Our target is a DNA alkylation repair enzyme from Lactobacillaceae, or possibly one domain of it. The site is a mostly helical surface with some adjoining loop residues, and the binder is an antibody Fv. Every structure and binding outcome you will meet here comes from a model, not from a measurement.

Target sequence: MRATDKWVRRVGIMLQLGWKERTDSQYLQTAILANQGDEDFFIQKAIGWALRDYSKVNPEWVRTFVANHALSALAQREGCKYL

Starting Fv: VH: EVQLVQSGAEVKKPGASVKVSCKASGYTSTGFYMYWVRQAPGQGLEWIGEIDSDDGKTNFNEKFKSRATLTVDTSTSTAYLELSSLRSEDTAVYYCARGDYFDYWGQGTLVTVSS VL: DIQMTQSPSSLSASVGDRVTITCKASQNVLTPLAWFQQKPGKAPKGLIRSISTLMSGVPSRFSGSGSGTDFTLTISSLQPEDFATYYCQQVLQPPLTFGQGTKVEIK

Co-folded model of the target and the binder:
Amino acid sequence: MRATDKWVRRVGIMLQLGWKERTDSQYLQTAILANQGDEDFFIQKAIGWALRDYSKVNPEWVRTFVANHALSALAQREGCKYL
Amino acid sequence: EVQLVQSGAEVKKPGASVKVSCKASGYTSTGFYMYWVRQAPGQGLEWIGEIDSDDGKTNFNEKFKSRATLTVDTSTSTAYLELSSLRSEDTAVYYCARGDYFDYWGQGTLVTVSS
Amino acid sequence: DIQMTQSPSSLSASVGDRVTITCKASQNVLTPLAWFQQKPGKAPKGLIRSISTLMSGVPSRFSGSGSGTDFTLTISSLQPEDFATYYCQQVLQPPLTFGQGTKVEIK
Repeated sequence: MRATDKWVRRVGIMLQLGWKERTDSQYLQTAILANQGDEDFFIQKAIGWALRDYSKVNPEWVRTFVANHALSALAQREGCKYL
Repeated sequence: EVQLVQSGAEVKKPGASVKVSCKASGYTSTGFYMYWVRQAPGQGLEWIGEIDSDDGKTNFNEKFKSRATLTVDTSTSTAYLELSSLRSEDTAVYYCARGDYFDYWGQGTLVTVSS
Repeated sequence: DIQMTQSPSSLSASVGDRVTITCKASQNVLTPLAWFQQKPGKAPKGLIRSISTLMSGVPSRFSGSGSGTDFTLTISSLQPEDFATYYCQQVLQPPLTFGQGTKVEIK
């Protein structure tokens, strides 16, 4: 069930931090797209961090994801730091 | 709407320090980056650095890293740029800015460094 | 660091002219690219965000285009209030660098 509380949604976006190859990319995509339009600084930072973390093991997925979705400048900056 | 109001003009001697304030007014979120930019007379815009208002982490243009300090006082909604060891080439208008695409700018603070 | 290079550094134009300013990045900046207008004695004012999106209150004669490393600001019909200096900026990777500026002067 989706939470409307920003803090709970932020935790949901970052849930898989450090999971490396065990990351569920479908869950990651769903969590990001559900919050993509939120102008909140902390939500966009969380999106960026989740993408950055996953890019360490699957950079092409992240490049493709960023290319195919309208992400905020903050999310792109934080998520693409190592690409 | 967010407005950024900066402290007044400063005249300094070489070797001194200056501290420019930037106070935010209007309804604002609890998290943001504050950016600092300067412009020497007749010159272009030069990014100095930024501070994350939440955790205080900073990034600097390497040119300024050893001499610049950025702080935020959330209780007063005021950001500060301190630049030490001033030289004549530091004479410029200093701006604070905010927003993902630098949407909001302060009015600028002229800092003049002369002997 | 990503360098942003604008051309031309200045140009002269008449009211009604179409003006094109280019900005070239030393590496791919994705979509975090902005354009600003600055008049003497004033702070810069945002025109375009994310390559091509007009900021609030900006007239439709301004447009942005490009991708990757090559970007363009176009003023379709120059008005008297458009004589100013224009800057591009990448906001992807610190340092968040500006182009050197393009001064648009009356002919």

Numbering runs sequentially along each chain rather than by an antibody scheme. Binder residues always carry VH or VL, and all others are the target's. The site takes in Phe41, Phe42 and Lys45, along with a stretch from Ser72 to Leu83 and nearby Val66. Each variant is built on the best design so far, the parent sequence, and compared with it.

## VH Y101I

We begin in CDR-H3, where VH Tyr101 rests against Ala73. When Y101I is applied, contact with the target is predicted to weaken. Isoleucine finds no lasting partner, although neighbouring VH Asp100 picks up Ser72 and Ala73. A flat ring probably covers the small alanine better than a short, branched side chain can. We keep the tyrosine.

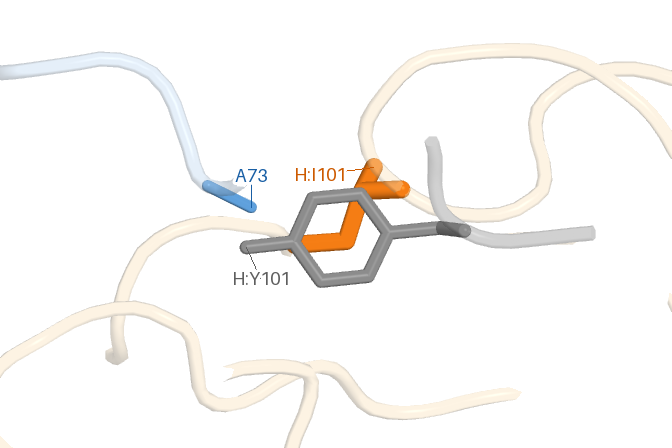
VH Y101I beside Ala73, with the old side chain in gray, the new one in orange and target residues in blue. In every panel, a dashed line is a polar contact in that particular model; a bond that most other predictions lack is treated as absent in the text.

## VL Q93R

VL Gln93, in CDR-L3, has no consistent contact with the target. With Q93R, predicted binding improves. The arginine hydrogen-bonds to the backbone of Cys80, presumably because its length brings a hydrogen-bond donor within reach of the carbonyl. This variant becomes the parent sequence.

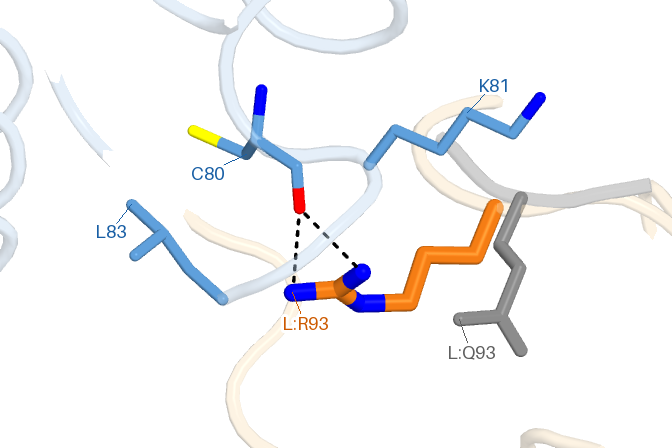
VL Q93R with Cys80, Lys81 and Leu83.

## VH Y33I and VL P94L

VH Tyr33, in CDR-H1, lies against Phe41, Leu74 and Arg77 and hydrogen-bonds to Arg77 and Glu78, while VL Pro94 touches Arg77. For Y33I plus P94L, modelled binding improves over the parent sequence.

The isoleucine retains only Phe41, and the leucine still meets Arg77. Elsewhere, VH Asp54 and VH Asp55 gain salt bridges to Lys45, and VH Asp100 gains contact with Ser72. Perhaps the Fv settles into a position whose charge pairing outweighs the lost hydrogen bonds. We cannot separate the two mutations, and both go forward.

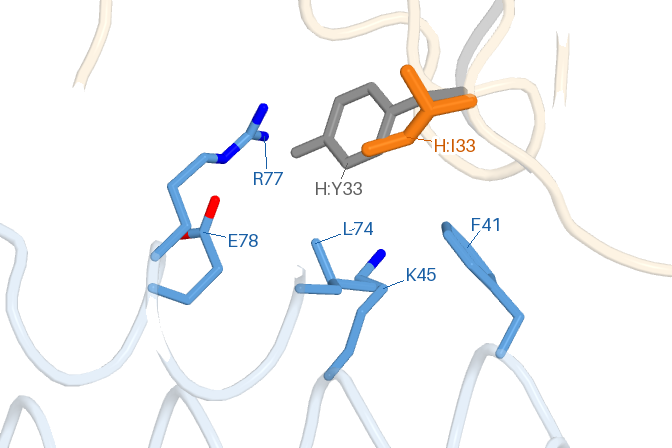
VH Y33I with Phe41, Lys45, Leu74, Arg77 and Glu78.

## VH Y35W

VH Tyr35 only grazes Arg77. When Y35W is applied, the interaction is expected to weaken sharply. Tryptophan makes no stable contact. VH Asp55 loses Lys45, VH Tyr101 loses Ala73 and VL Leu92 loses Gln76, while CDR-H3 acquires contacts with Glu39. Such scattered changes suggest that the larger ring displaces the binder, and we leave it behind.

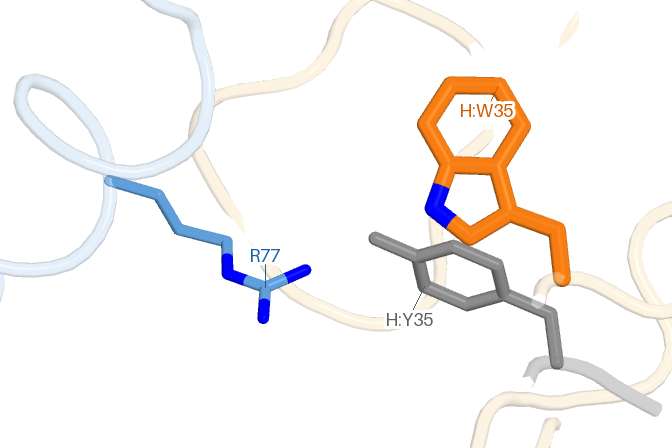
VH Y35W near Arg77.

## VH Y101F and VL P32N

VH Tyr101 sits on Ala73, and VL Pro32, in CDR-L1, on Ala73 and Gln76. With Y101F and P32N, computed binding holds steady. Phenylalanine keeps the Ala73 contact, suggesting that the ring matters more than the hydroxyl. Asparagine hydrogen-bonds to Gln76 and the Ala73 backbone, but VH Asp100 loses its backbone hydrogen bonds to Ala73 and Leu74. Gains and losses may cancel, and the parent sequence stays.

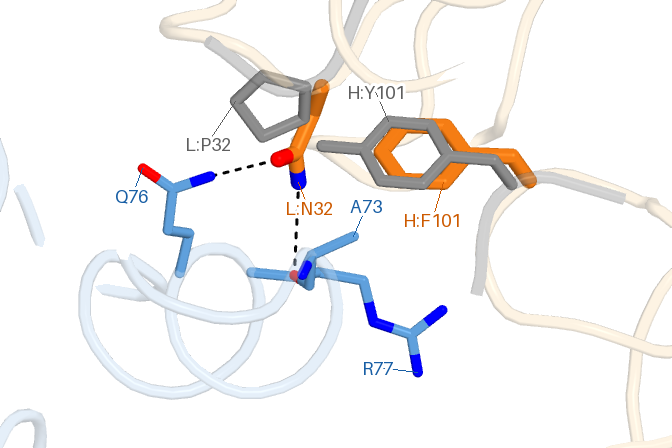
VL P32N and VH Y101F with Ala73, Gln76 and Arg77.

## VH Y101I and VL L30T

Here VH Tyr101, still on Ala73, changes together with VL Leu30, which brushes Val66, Gln76 and Cys80. For Y101I plus L30T, predicted binding falls far below that of the parent sequence. Threonine hydrogen-bonds to Gln76, but isoleucine scarcely reaches Ala73, and VH Asp55 lets go of Lys45. Losing the ring probably contributes, as it did alone, though the threonine's share is unknown. Neither is kept.

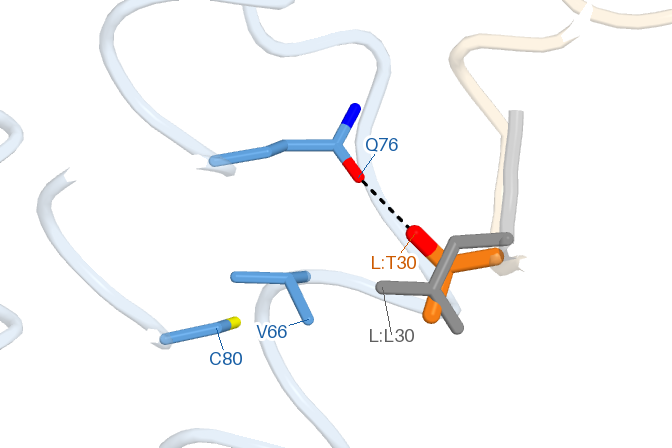
VL L30T with Val66, Gln76 and Cys80.

## VH D52N and VH D54Y

In CDR-H2, VH Asp52 leans on Phe41 and VH Asp54 on Phe42, and both form salt bridges with Lys45. When D52N and D54Y are applied, the model expects a much weaker interaction. The new residues still touch the phenylalanines, but both salt bridges vanish, along with that of VH Asp55. Packing alone apparently cannot replace the negative charge around the lysine, so the aspartates stay.

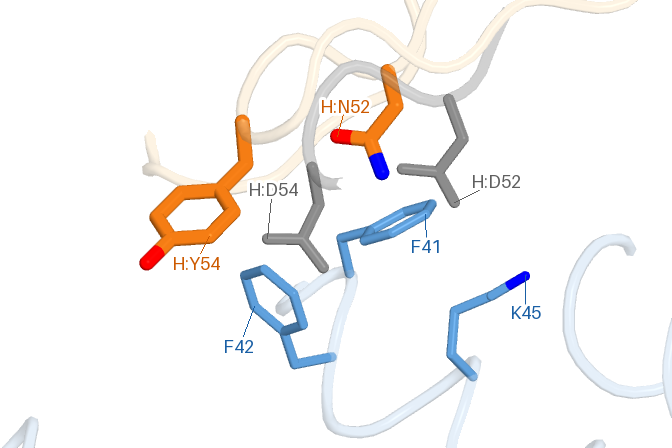
VH D54Y and VH D52N with Phe41, Phe42 and Lys45.

## VH N59T and VL R93T

VH Asn59 lightly touches Arg77, and in the current parent sequence VL Arg93 hydrogen-bonds to the backbone of both Cys80 and Leu83. With N59T and R93T, predicted binding weakens greatly. Neither threonine holds a contact, and the VH Asp55 salt bridge goes. Threonine is probably too short to stand in for arginine, which fits the earlier gain from Q93R, though N59T may also cost something. We drop both.

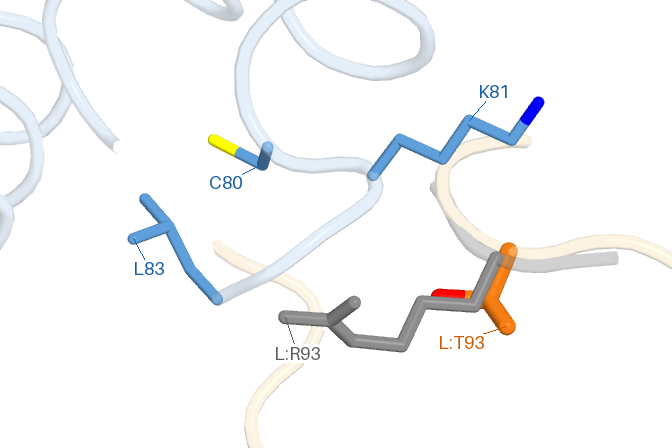
VL R93T with Cys80, Lys81 and Leu83.

## VH D52N and VL L92I

VH Asp52 contacts Phe41 and Lys45, while VL Leu92 lies against Gln76. For D52N plus L92I, computed binding deteriorates steeply versus the parent sequence. Both packing contacts survive, yet Lys45 loses its salt bridges to VH positions 52 and 55. Asparagine has nearly the shape of aspartate, so the missing charge is the likely culprit, although L92I is not cleared. The pair is discarded.

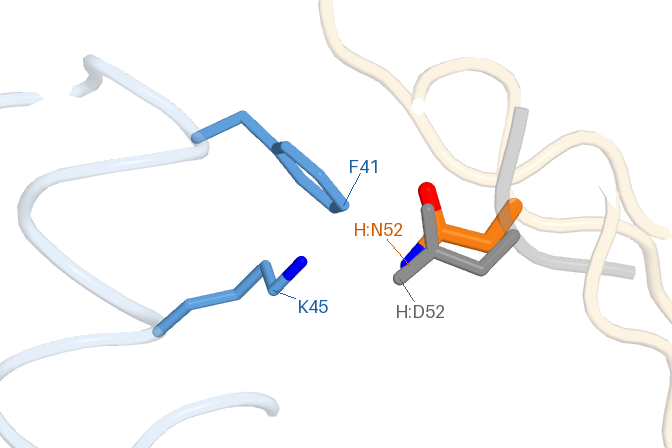
VH D52N with Phe41 and Lys45.

## VH D100N

VH Asp100 nestles against Ser72 and Ala73 and hydrogen-bonds to the backbone of Ala73 and Leu74. When D100N is applied, the predicted hold on the target weakens drastically. Asparagine only skims these residues, and a new salt bridge between VL Arg49 and Glu39 does not compensate. Backbone NH groups at the start of a helix welcome a carboxylate, and a neutral amide is probably a poor substitute here. We retain the aspartate.

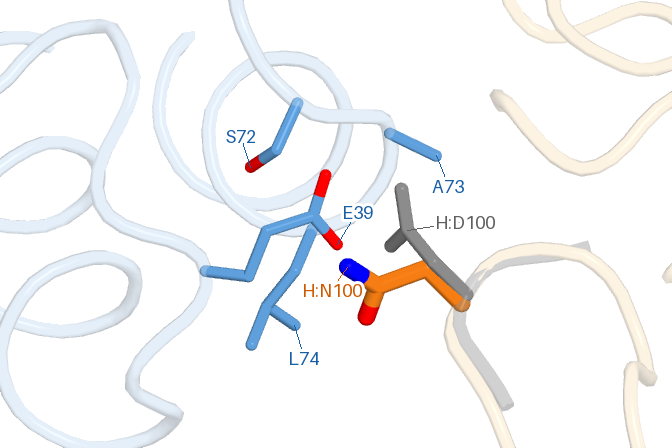
VH D100N with Glu39, Ser72, Ala73 and Leu74.

## VL L30K and VL L92I

VL Leu30 sits loosely by Val66, Gln76 and Cys80, and VL Leu92 contacts Gln76. With L30K and L92I, modelled binding weakens. Lysine settles against Val66 and isoleucine still meets Gln76, so the contacts offer no clear explanation. Both leucines remain.

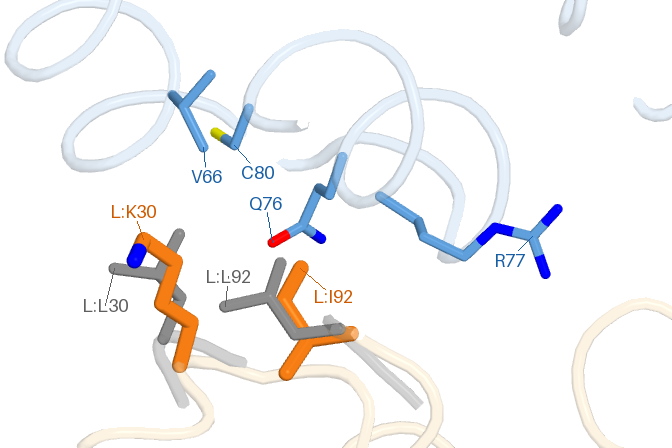
VL L30K and VL L92I with Val66, Gln76, Arg77 and Cys80.

## VH G31K and VL V91D

VH Gly31 is just within reach of Phe41 and Phe42, as VL Val91 is of Ala73 and Arg77. For G31K plus V91D, predicted binding is far poorer than for the parent sequence. The model finds no reliable placement for the binder, so we have no contacts to read. Lysine might crowd the phenylalanines, or aspartate might bury an unpaired charge. Neither goes forward.

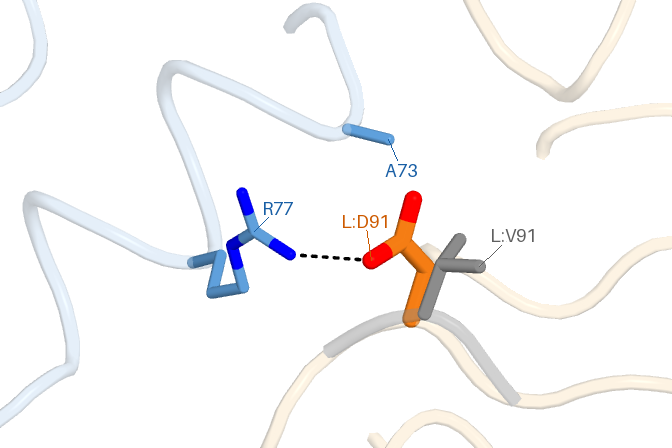
VL V91D with Ala73 and Arg77.

## VH G31V and VH D52K

This variant changes VH Gly31, at the edge of the two phenylalanines, and VH Asp52, the partner of Phe41 and Lys45. When G31V and D52K are applied, binding is expected to weaken severely. Again the binder's position is uncertain. A positive charge facing Lys45 would plausibly be repelled, and valine may need room that glycine does not. The parent sequence stands.

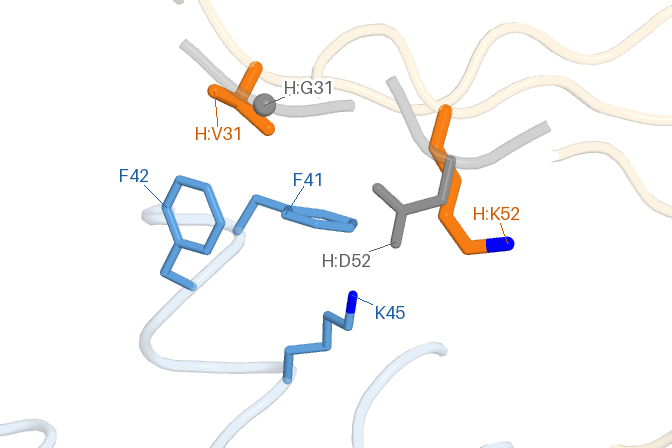
VH D52K and VH G31V with Phe41, Phe42 and Lys45.

## VH D54M and VL T31G

VH Asp54 touches Phe42 and pairs with Lys45, while VL Thr31 hydrogen-bonds to Gln76. With D54M and T31G, computed binding drops a long way. Methionine preserves the Phe42 contact, but VH positions 54 and 55 both lose Lys45, and glycine hardly meets Gln76. Polar interactions disappear on both chains, and either loss could be responsible. We keep neither mutation.

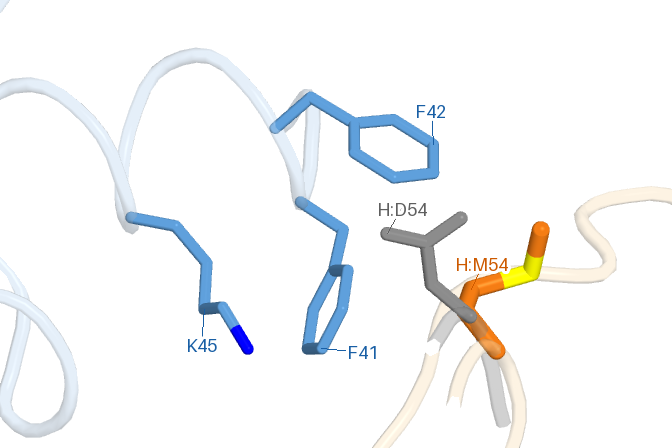
VH D54M with Phe41, Phe42 and Lys45.

## VL V91L

VL Val91 makes only glancing contact with Ala73 and Arg77. For V91L, predicted binding improves over the parent sequence. Leucine touches them just as lightly, but VH Ile33 now reaches Leu74. The benefit may be indirect, with a slightly larger nonpolar side chain adjusting how the two chains sit on the target. This becomes the new parent sequence.

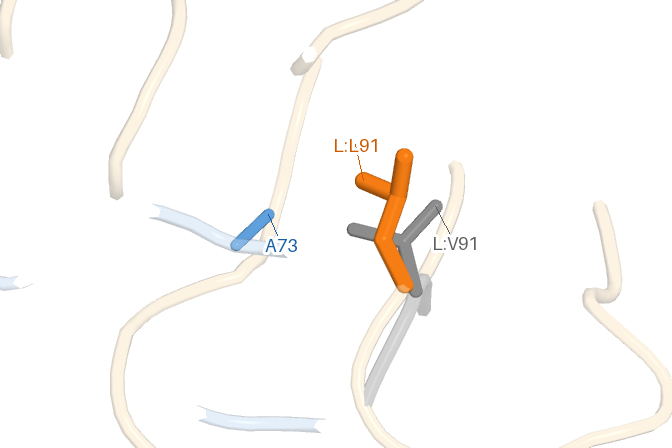
VL V91L beside Ala73.

## VL T31H

VL Thr31 forms a hydrogen bond with Gln76. When T31H is applied, predicted binding stays essentially unchanged. Histidine hydrogen-bonds to the Val66 backbone instead and rests against Ala70 and Gln76, while VL Leu30 gains Ala67 and VL Leu92 gains Cys80. One hydrogen bond seems to be traded for another, and the extra packing brings no evident advantage. The threonine stays.

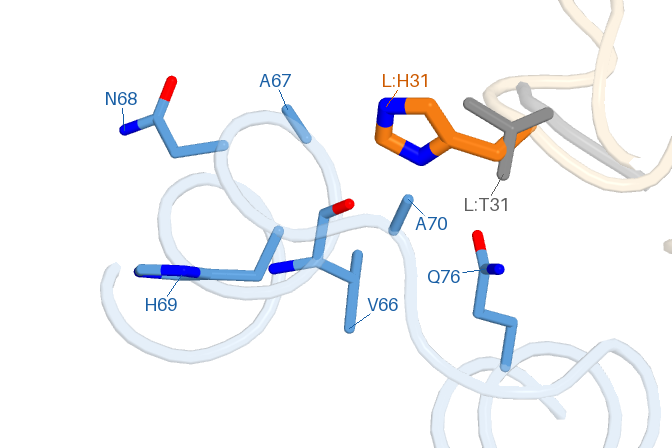
VL T31H with Val66, Ala67, Ala70 and Gln76.

## The resulting design

The best design overall carries VH Y33I with VL V91L, Q93R and P94L. It is predicted to bind far better than the starting Fv, and its interface is modelled with confidence.

Final Fv: VH: EVQLVQSGAEVKKPGASVKVSCKASGYTSTGFIMYWVRQAPGQGLEWIGEIDSDDGKTNFNEKFKSRATLTVDTSTSTAYLELSSLRSEDTAVYYCARGDYFDYWGQGTLVTVSS VL: DIQMTQSPSSLSASVGDRVTITCKASQNVLTPLAWFQQKPGKAPKGLIRSISTLMSGVPSRFSGSGSGTDFTLTISSLQPEDFATYYCQQLLRLPLTFGQGTKVEIK

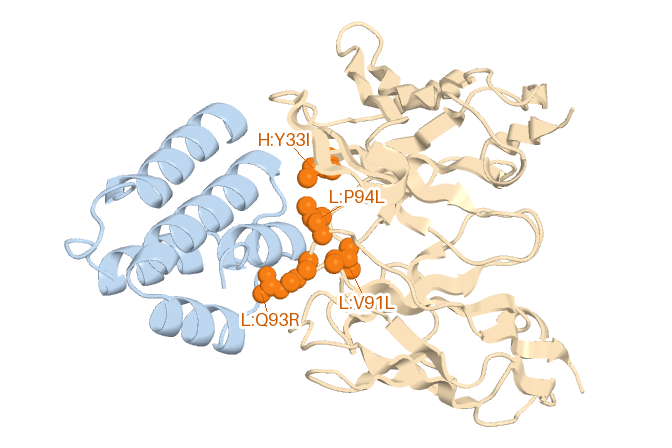
The whole final complex, with the target in pale blue, the binder in pale orange and side chains that differ from the start as orange spheres.

So what does this target want? The predictions favor negative charge around Lys45, supplied by VH Asp52, VH Asp54 and VH Asp55, while VH Glu50 pairs with Arg77. They also favor side chains that engage the target's backbone: VH Asp100 at Ala73 and Leu74, and the long VL Arg93 at Cys80 and Leu83.

For packing, they favor an aromatic ring at VH position 101 over Ala73, and aliphatic residues at VH position 33 against Phe41 and Leu74, at VL position 94 against Arg77, and at VL position 91. Gln76 is met by VL Thr31, VL Pro32 and VL Leu92, where some polar alternatives at the first two positions are tolerated without gain.

The predictions argue against neutralizing VH Asp100 or putting tryptophan at VH position 35. On the evidence of paired mutations, they also discourage removing the charges facing Lys45 or enlarging VH Gly31. Finally, judge the whole interface, because a new local contact can come at the price of another some distance away.